Side-chain swaps in a minibinder against PrtN

The starting design is a 63-residue minibinder that lays two helices against the pyocin activator protein PrtN from Pseudomonadota. Every structure here is computed, and every binding outcome is inferred from those structures, with nothing measured.

Target sequence: MCPRPVDVCHSTALESYEVFEARLIRALGATVGGGGLSRALGYPTQDAFRKAHQRGRVPIATFEVRGRRGRFAMVVDIAAWLWRERDEHCRPSTTIRGGAP

Starting binder: PEVSQEEQLEMIRAFQEFLKKARKSPRYEEYIPEAKRLFRLGLNNKEKYEAFMRLIRRMAAAQ

Co-folded model of the target and the binder:
Amino acid sequence: MCPRPVDVCHSTALESYEVFEARLIRALGATVGGGGLSRALGYPTQDAFRKAHQRGRVPIATFEVRGRRGRFAMVVDIAAWLWRERDEHCRPSTTIRGGAP
Amino acid sequence: PEVSQEEQLEMIRAFQEFLKKARKSPRYEEYIPEAKRLFRLGLNNKEKYEAFMRLIRRMAAAQ
Repeated sequence: MCPRPVDVCHSTALESYEVFEARLIRALGATVGGGGLSRALGYPTQDAFRKAHQRGRVPIATFEVRGRRGRFAMVVDIAAWLWRERDEHCRPSTTIRGGAP
Repeated sequence: PEVSQEEQLEMIRAFQEFLKKARKSPRYEEYIPEAKRLFRLGLNNKEKYEAFMRLIRRMAAAQ
């Protein structure tokens, strides 16, 4: 990477994980599915998400809800995953990165 | 032993209210990991659904 975008990391330097998680829950609720889920995980389309799920590559647990289409995830799991991805982008990778496979 | 759609929706609503209260109370926040575990399991397991709802009720009563 030509100089890393350190500013991305600093934009939330004052926000704790707990504050970040709470803001995400307020915005999305306790669960999210469909386009909201695929977008939150960074898939360009729902089809890309579906293929990743079939291959076991989705980084968080997902589940079905009876009477509703598609797969869902807990927003707290999305928050934890996003926080780890943010941390890996913004910090030296010589430290333990929370065991991402 | 199946958890009904109504029970799943009940759990989703209860989990959302629990998380809102957790922001206001360190004691609620302490139980987030247990609530997450029971929620995930309780979507398809009646025993875990009941355990999740017991946790929610206990937290509501304790304030």

Near the binder's N-terminus, Val3, Gln5 and Gln8 hydrogen-bond to target Arg66. Along the first helix, binder Ile12, Phe15, Gln16 and Leu19 cover a largely nonpolar surface that includes target Ile25, Ala30, Val65, Met74 and Val76. From the second helix, binder Phe39 and Leu43 meet target Phe63, while binder Lys36 and Arg40 form salt bridges with target Asp77. Binder Arg23 lies near target Arg26, and binder Glu29 near target Glu18.

Each candidate makes one or more swaps in the incumbent, the best binder so far.

What does Glu29Lys+Phe39Tyr do to the starting design?

Prediction: The candidate is less likely to bind, by the model. Lysine would end the like-charge pairing with target Glu18, while tyrosine adds a hydroxyl to a ring lying against target Thr31, Phe63 and Met74. Burying that hydroxyl may be costly, but the candidate has no reliable placement to confirm it.

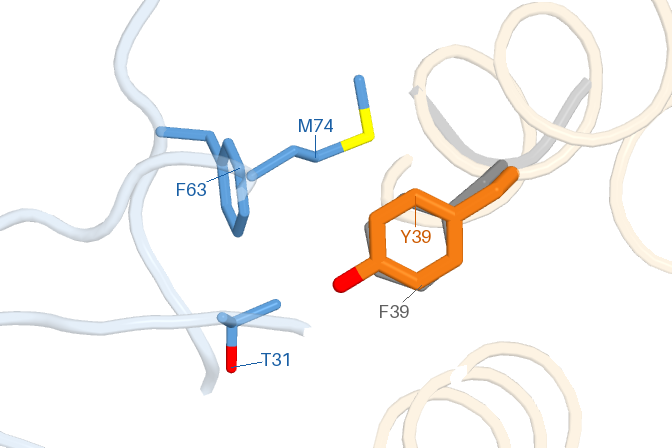
Phe39Tyr is overlaid on the incumbent's pose near target Thr31, Phe63 and Met74, with the old side chain gray, the new one orange and target residues blue. Only one of the repeated predictions is pictured each time, with dashes for its possible hydrogen bonds; some don't hold up in repeat predictions, and the text doesn't count them.

How does Glu2Asp+Leu9Met+Phe15Tyr fare?

Prediction: It is expected to be a weaker binder. Binder Glu2 and Leu9 only graze the target, whereas Phe15 rests on target Met74. A hydroxyl on that nonpolar surface is a plausible liability, though the new contacts are uncertain.

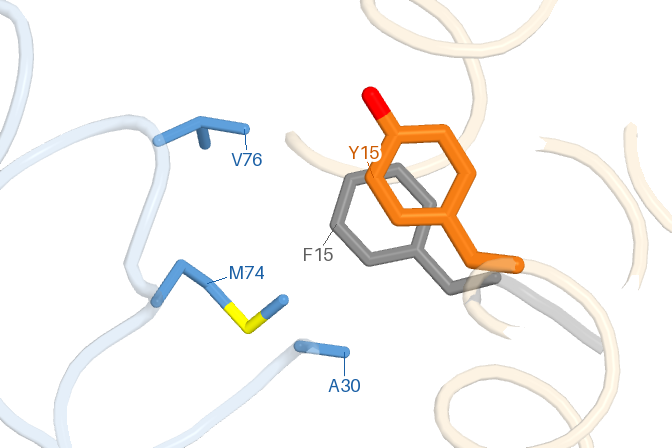
Phe15Tyr is shown with target Ala30, Met74 and Val76.

What follows from Leu43Phe+Asn44Met?

Prediction: The pair is computed to be unfavorable. In the incumbent, Leu43 sits against target Phe63 and Asn44 brushes target Arg66. Larger side chains may fit poorly here, but the model settles on no dependable arrangement.

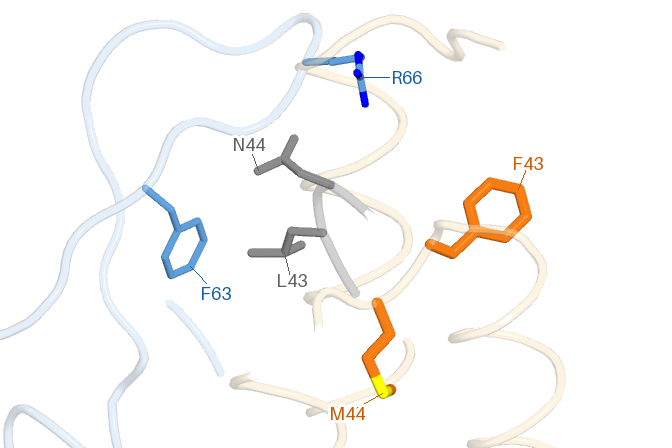
Leu43Phe+Asn44Met is overlaid on the incumbent's pose beside target Phe63 and Arg66.

How does Gln8Trp+Leu9Asp+Arg40Lys compare?

Prediction: This candidate is predicted to bind more weakly. Tryptophan may be unable to reproduce the hydrogen bond from binder Gln8 to the backbone of target Arg66. Lysine keeps the charge that pairs with target Asp77, and aspartate replaces a leucine just within reach of target Arg68. Without a trustworthy complex, the cause stays open.

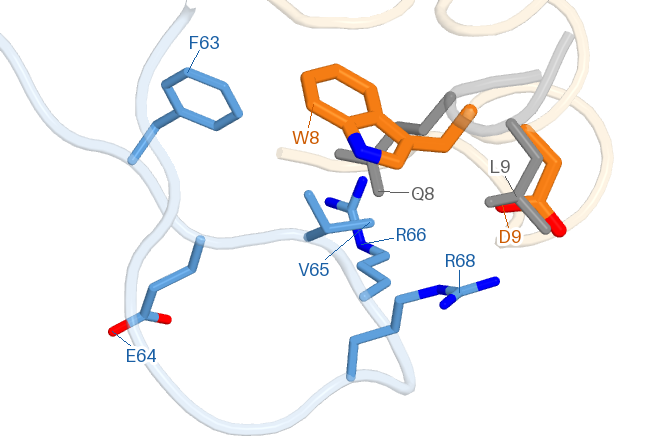
Gln8Trp+Leu9Asp is superimposed on the incumbent's pose near target Val65, Arg66 and Arg68.

What is the effect of Glu2Gln+Ile12Thr+Leu43Glu?

Prediction: Together these swaps are expected to hurt. Binder Ile12 contacts target Thr31 and Val65, and binder Leu43 contacts target Phe63. Making both polar probably sacrifices hydrophobic packing, although where the new side chains sit is unresolved.

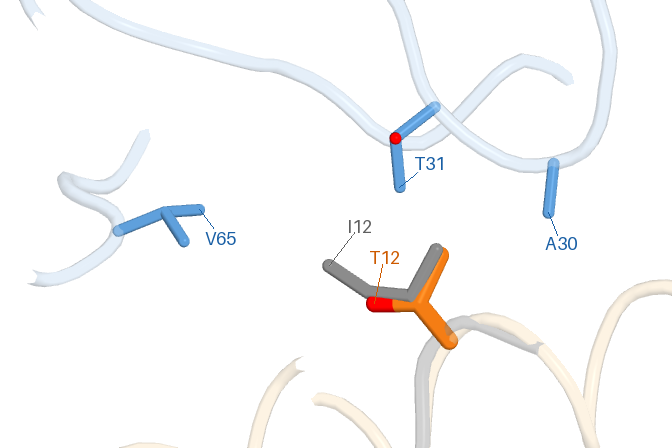
Ile12Thr is overlaid on the incumbent's pose with target Ala30, Thr31 and Val65.

What about Gln8Asp+Leu19Tyr+Lys36Val?

Prediction: By the model, binding becomes less likely. Valine cannot keep the salt bridge to target Asp77, aspartate has less reach toward the backbone of target Arg66, and tyrosine brings bulk to target Ile25 and Val76. Any of these could matter, and no clear binding geometry emerges.

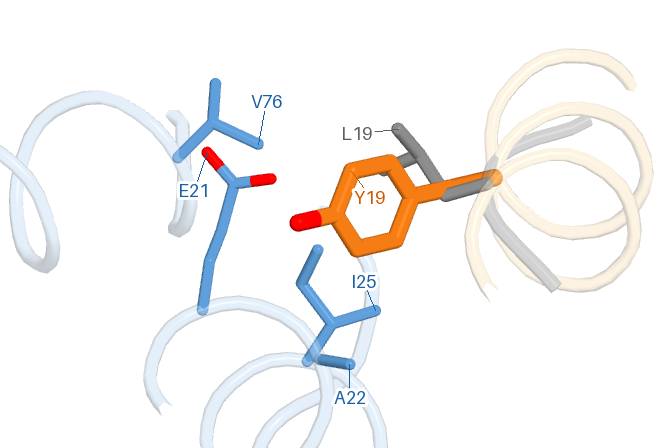
Leu19Tyr is set onto the incumbent's pose near target Glu21, Ala22, Ile25 and Val76.

Where does Gln5Glu+Gln16Ala rank?

Prediction: Weaker binding is predicted. In the incumbent, Gln5 hydrogen-bonds to the backbone of target Arg66, and Gln16 covers target Gly29 and Ala30. Alanine would cover less, but the candidate cannot be placed with confidence and neither swap is tested alone.

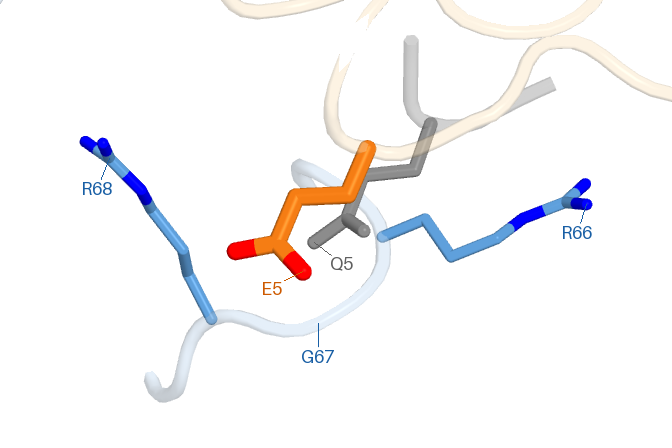
Gln5Glu appears beside target Arg66, Gly67 and Arg68.

What happens with Gln5Ile+Phe15His+Leu19Glu?

Prediction: The combination is computed to be unfavorable. Isoleucine has no side-chain hydrogen bond to offer target Arg66, histidine brings polarity to target Met74, and glutamate puts a charge by target Ile25 and Val76. These mismatches are inferred from the incumbent, since the candidate's own position is uncertain.

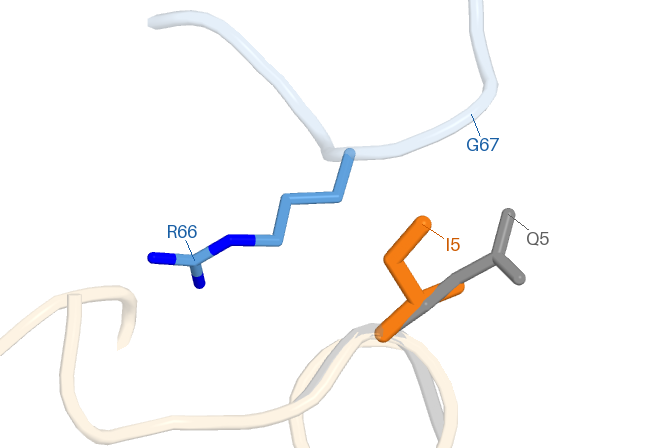
Gln5Ile is overlaid on the incumbent's pose beside target Arg66 and Gly67.

How does Ile12Val+Gln16Tyr do?

Prediction: A weaker binder is expected. Valine trims a carbon from the side chain touching target Thr31 and Val65, while tyrosine puts a large ring by target Gly29 and Ala30. Either might disturb how the first helix sits, but no reliable structure distinguishes them.

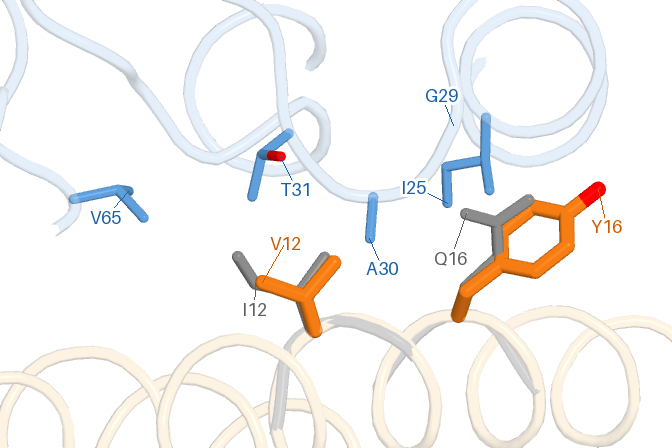
Ile12Val+Gln16Tyr is superimposed on the incumbent's pose near target Gly29, Ala30, Thr31 and Val65.

What comes of Leu19Phe+Arg23Phe+Phe39Gln?

Prediction: The set is expected to hurt, so the starting design remains the incumbent. It removes a positive charge near target Arg26, but also enlarges the side chain at target Ile25 and gives up the ring against target Phe63 and Met74. Lost packing may outweigh any electrostatic relief, though the new interface is undetermined.

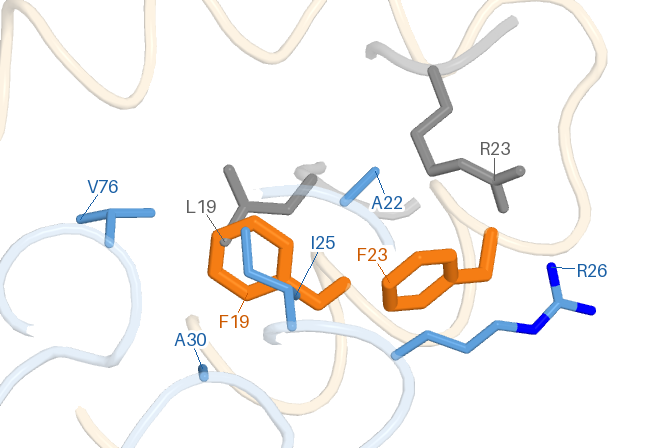
Leu19Phe+Arg23Phe is shown with target Ala22, Ile25, Arg26 and Val76.

How does Arg23Leu+Glu29Arg+Arg40Tyr fare?

Prediction: It is predicted to bind far more tightly and becomes the incumbent. Binder Leu23 sheds the like charge beside target Arg26 and nestles against target Ala22, Ile25 and Arg26. Binder Arg29 replaces another like charge, lying along target Glu18 and forming a salt bridge with target Glu21. Binder Tyr40 loses the bridge to target Asp77 but keeps target Met74 and adds target Ala61 and Phe63. Relieved repulsion and broader packing probably both contribute, although no swap can be credited alone.

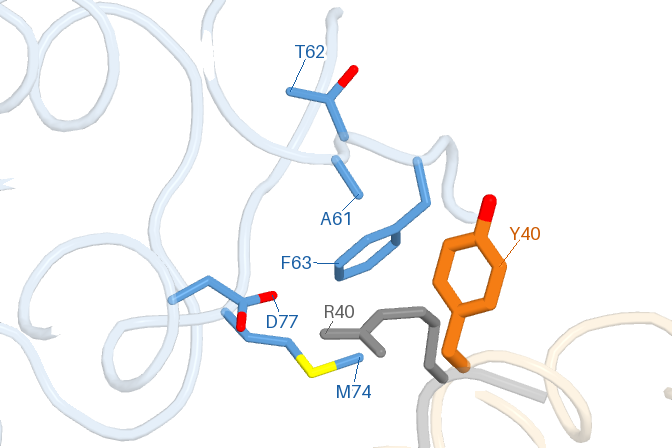
Arg40Tyr is shown with target Ala61, Phe63, Met74 and Asp77.

What does Arg29Phe+Tyr40Gln do to this incumbent?

Prediction: The candidate is far less likely to bind, by the model. Binder Phe29 still touches target Glu18 but has no charge to pair with target Glu21. Binder Gln40 retains only target Met74, losing target Ala61 and Phe63. This suggests that the salt bridge, the ring's packing or both matter considerably.

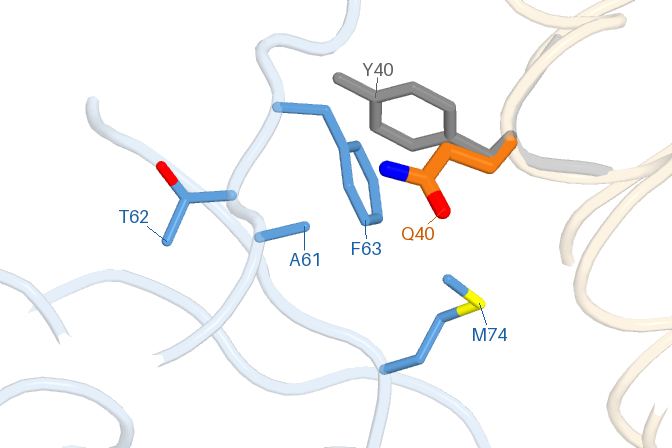
Tyr40Gln appears with target Ala61, Thr62, Phe63 and Met74.

What is the effect of Gln16His?

Prediction: Computed binding is about the same, and the incumbent keeps Gln16. Glutamine rests on target Ala30, and histidine on both target Gly29 and Ala30. The added contact brings no evident benefit.

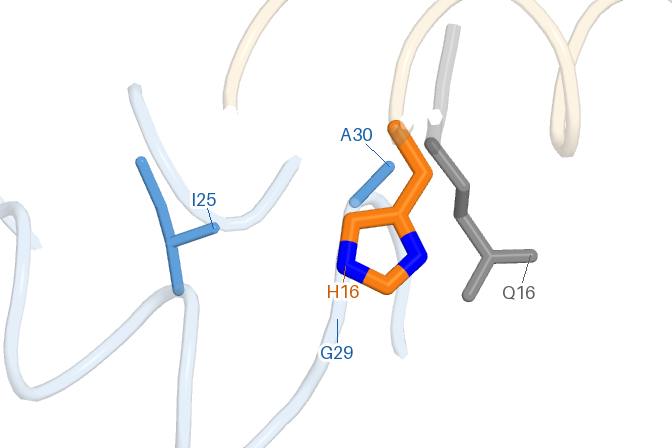
Gln16His is shown beside target Ile25, Gly29 and Ala30.

How does Glu2Gln+Leu19Phe+Arg29Asp compare?

Prediction: It is expected to be a much weaker binder. Binder Asp29 makes no stable contact where arginine engages target Glu18 and Glu21, and binder Leu23 loses touch with target Arg26. Binder Phe19 keeps leucine's neighbors, and Gln2 still only skims target Arg66. An acid facing two acids is the likeliest explanation, though the bulkier ring could also contribute.

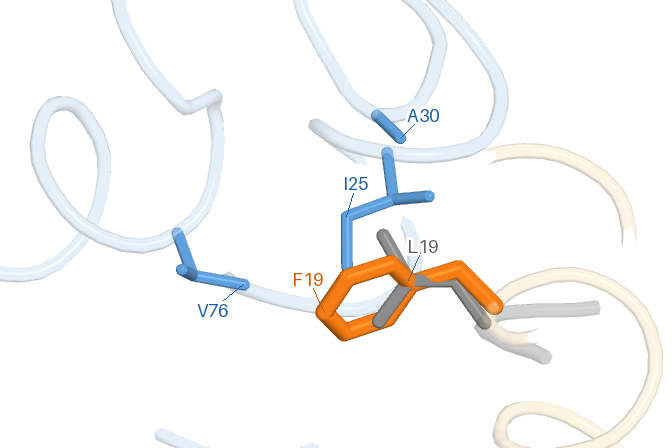
Leu19Phe is shown with target Ile25, Ala30 and Val76.

What happens with Leu19Ile?

Prediction: The swap is computed to be favorable and is carried forward. Leucine touches target Ile25, Ala30 and Val76, whereas isoleucine keeps the first two. The gain belongs to this swap alone, yet the contacts do not explain it. Isoleucine's different branching may simply fit better.

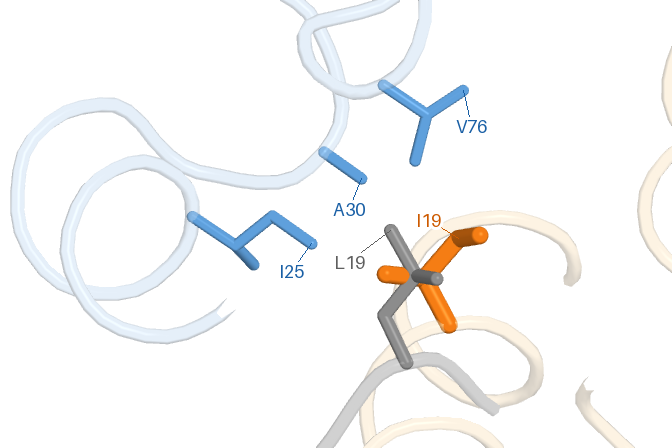
Leu19Ile is shown with target Ile25, Ala30 and Val76.

Where does Arg29Gln rank?

Prediction: It is expected to hurt, and binder Arg29 stays. In this incumbent, arginine forms salt bridges with both target Glu18 and Glu21, while neutral glutamine scarcely reaches the former. With no other swap involved, this is the clearest sign that charge pairing matters here.

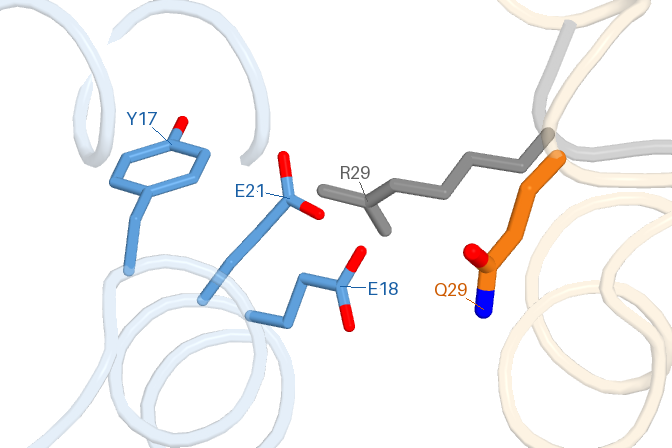
Arg29Gln appears beside target Tyr17, Glu18 and Glu21.

What follows from Gln5Glu+Leu9Glu?

Prediction: Tighter binding is predicted, and both swaps join the incumbent. Binder Glu5 gives up the hydrogen bond to the backbone of target Arg66 but still lies against that residue. Binder Glu9 forms a salt bridge with target Arg68, which leucine only brushes, and binder Phe39 picks up contact with target Thr31. Acids plausibly suit this arginine-rich loop. Gln5Glu also appears in an unfavorable pair with Gln16Ala, so its own contribution is unclear.

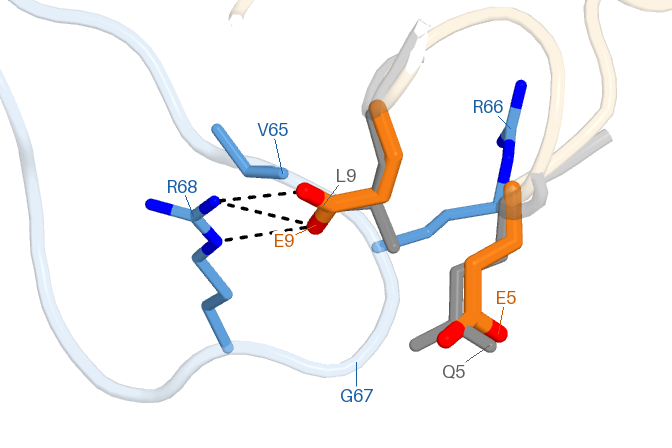
Gln5Glu+Leu9Glu is shown with target Val65, Arg66, Gly67 and Arg68.

The best design overall carries Gln5Glu+Leu9Glu+Leu19Ile+Arg23Leu+Glu29Arg+Arg40Tyr. It is predicted to bind far more tightly than the start, and its interface is modelled with confidence.

Final binder: PEVSEEEQEEMIRAFQEFIKKALKSPRYREYIPEAKRLFYLGLNNKEKYEAFMRLIRRMAAAQ

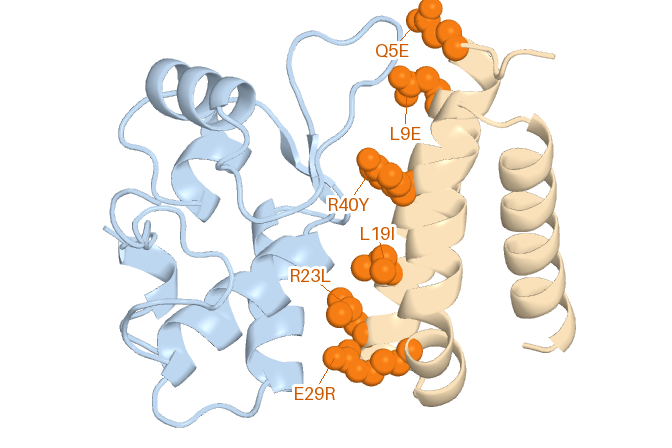
The whole complex shows the target in pale blue and the binder in pale orange, with side chains that differ from the start as orange spheres.

Against this target, the predictions favor a hydrophobic center flanked by complementary charges. In the center, they favor binder Phe15, Phe39 and Tyr40 around target Met74, with the latter two rings and binder Leu43 against target Phe63. Aliphatic side chains complete the surface: binder Ile12 at target Val65, and binder Ile19 and Leu23 at target Ile25. Among these positions, only 19 is tested alone, and there isoleucine is preferred to leucine.

On the flanks, the predictions favor arginine at binder position 29, facing target Glu18 and Glu21, and glutamates at binder positions 2, 5 and 9, facing target Arg66 and Arg68. The best design also preserves the hydrogen bonds from binder Val3 and Gln8 to target Arg66, and the salt bridge from binder Lys36 to target Asp77. The predictions argue against a neutral or acidic residue at binder position 29. More tentatively, because the evidence comes from combined swaps, they disfavor a positive charge beside target Arg26 and polar replacements for the binder's central hydrophobic residues.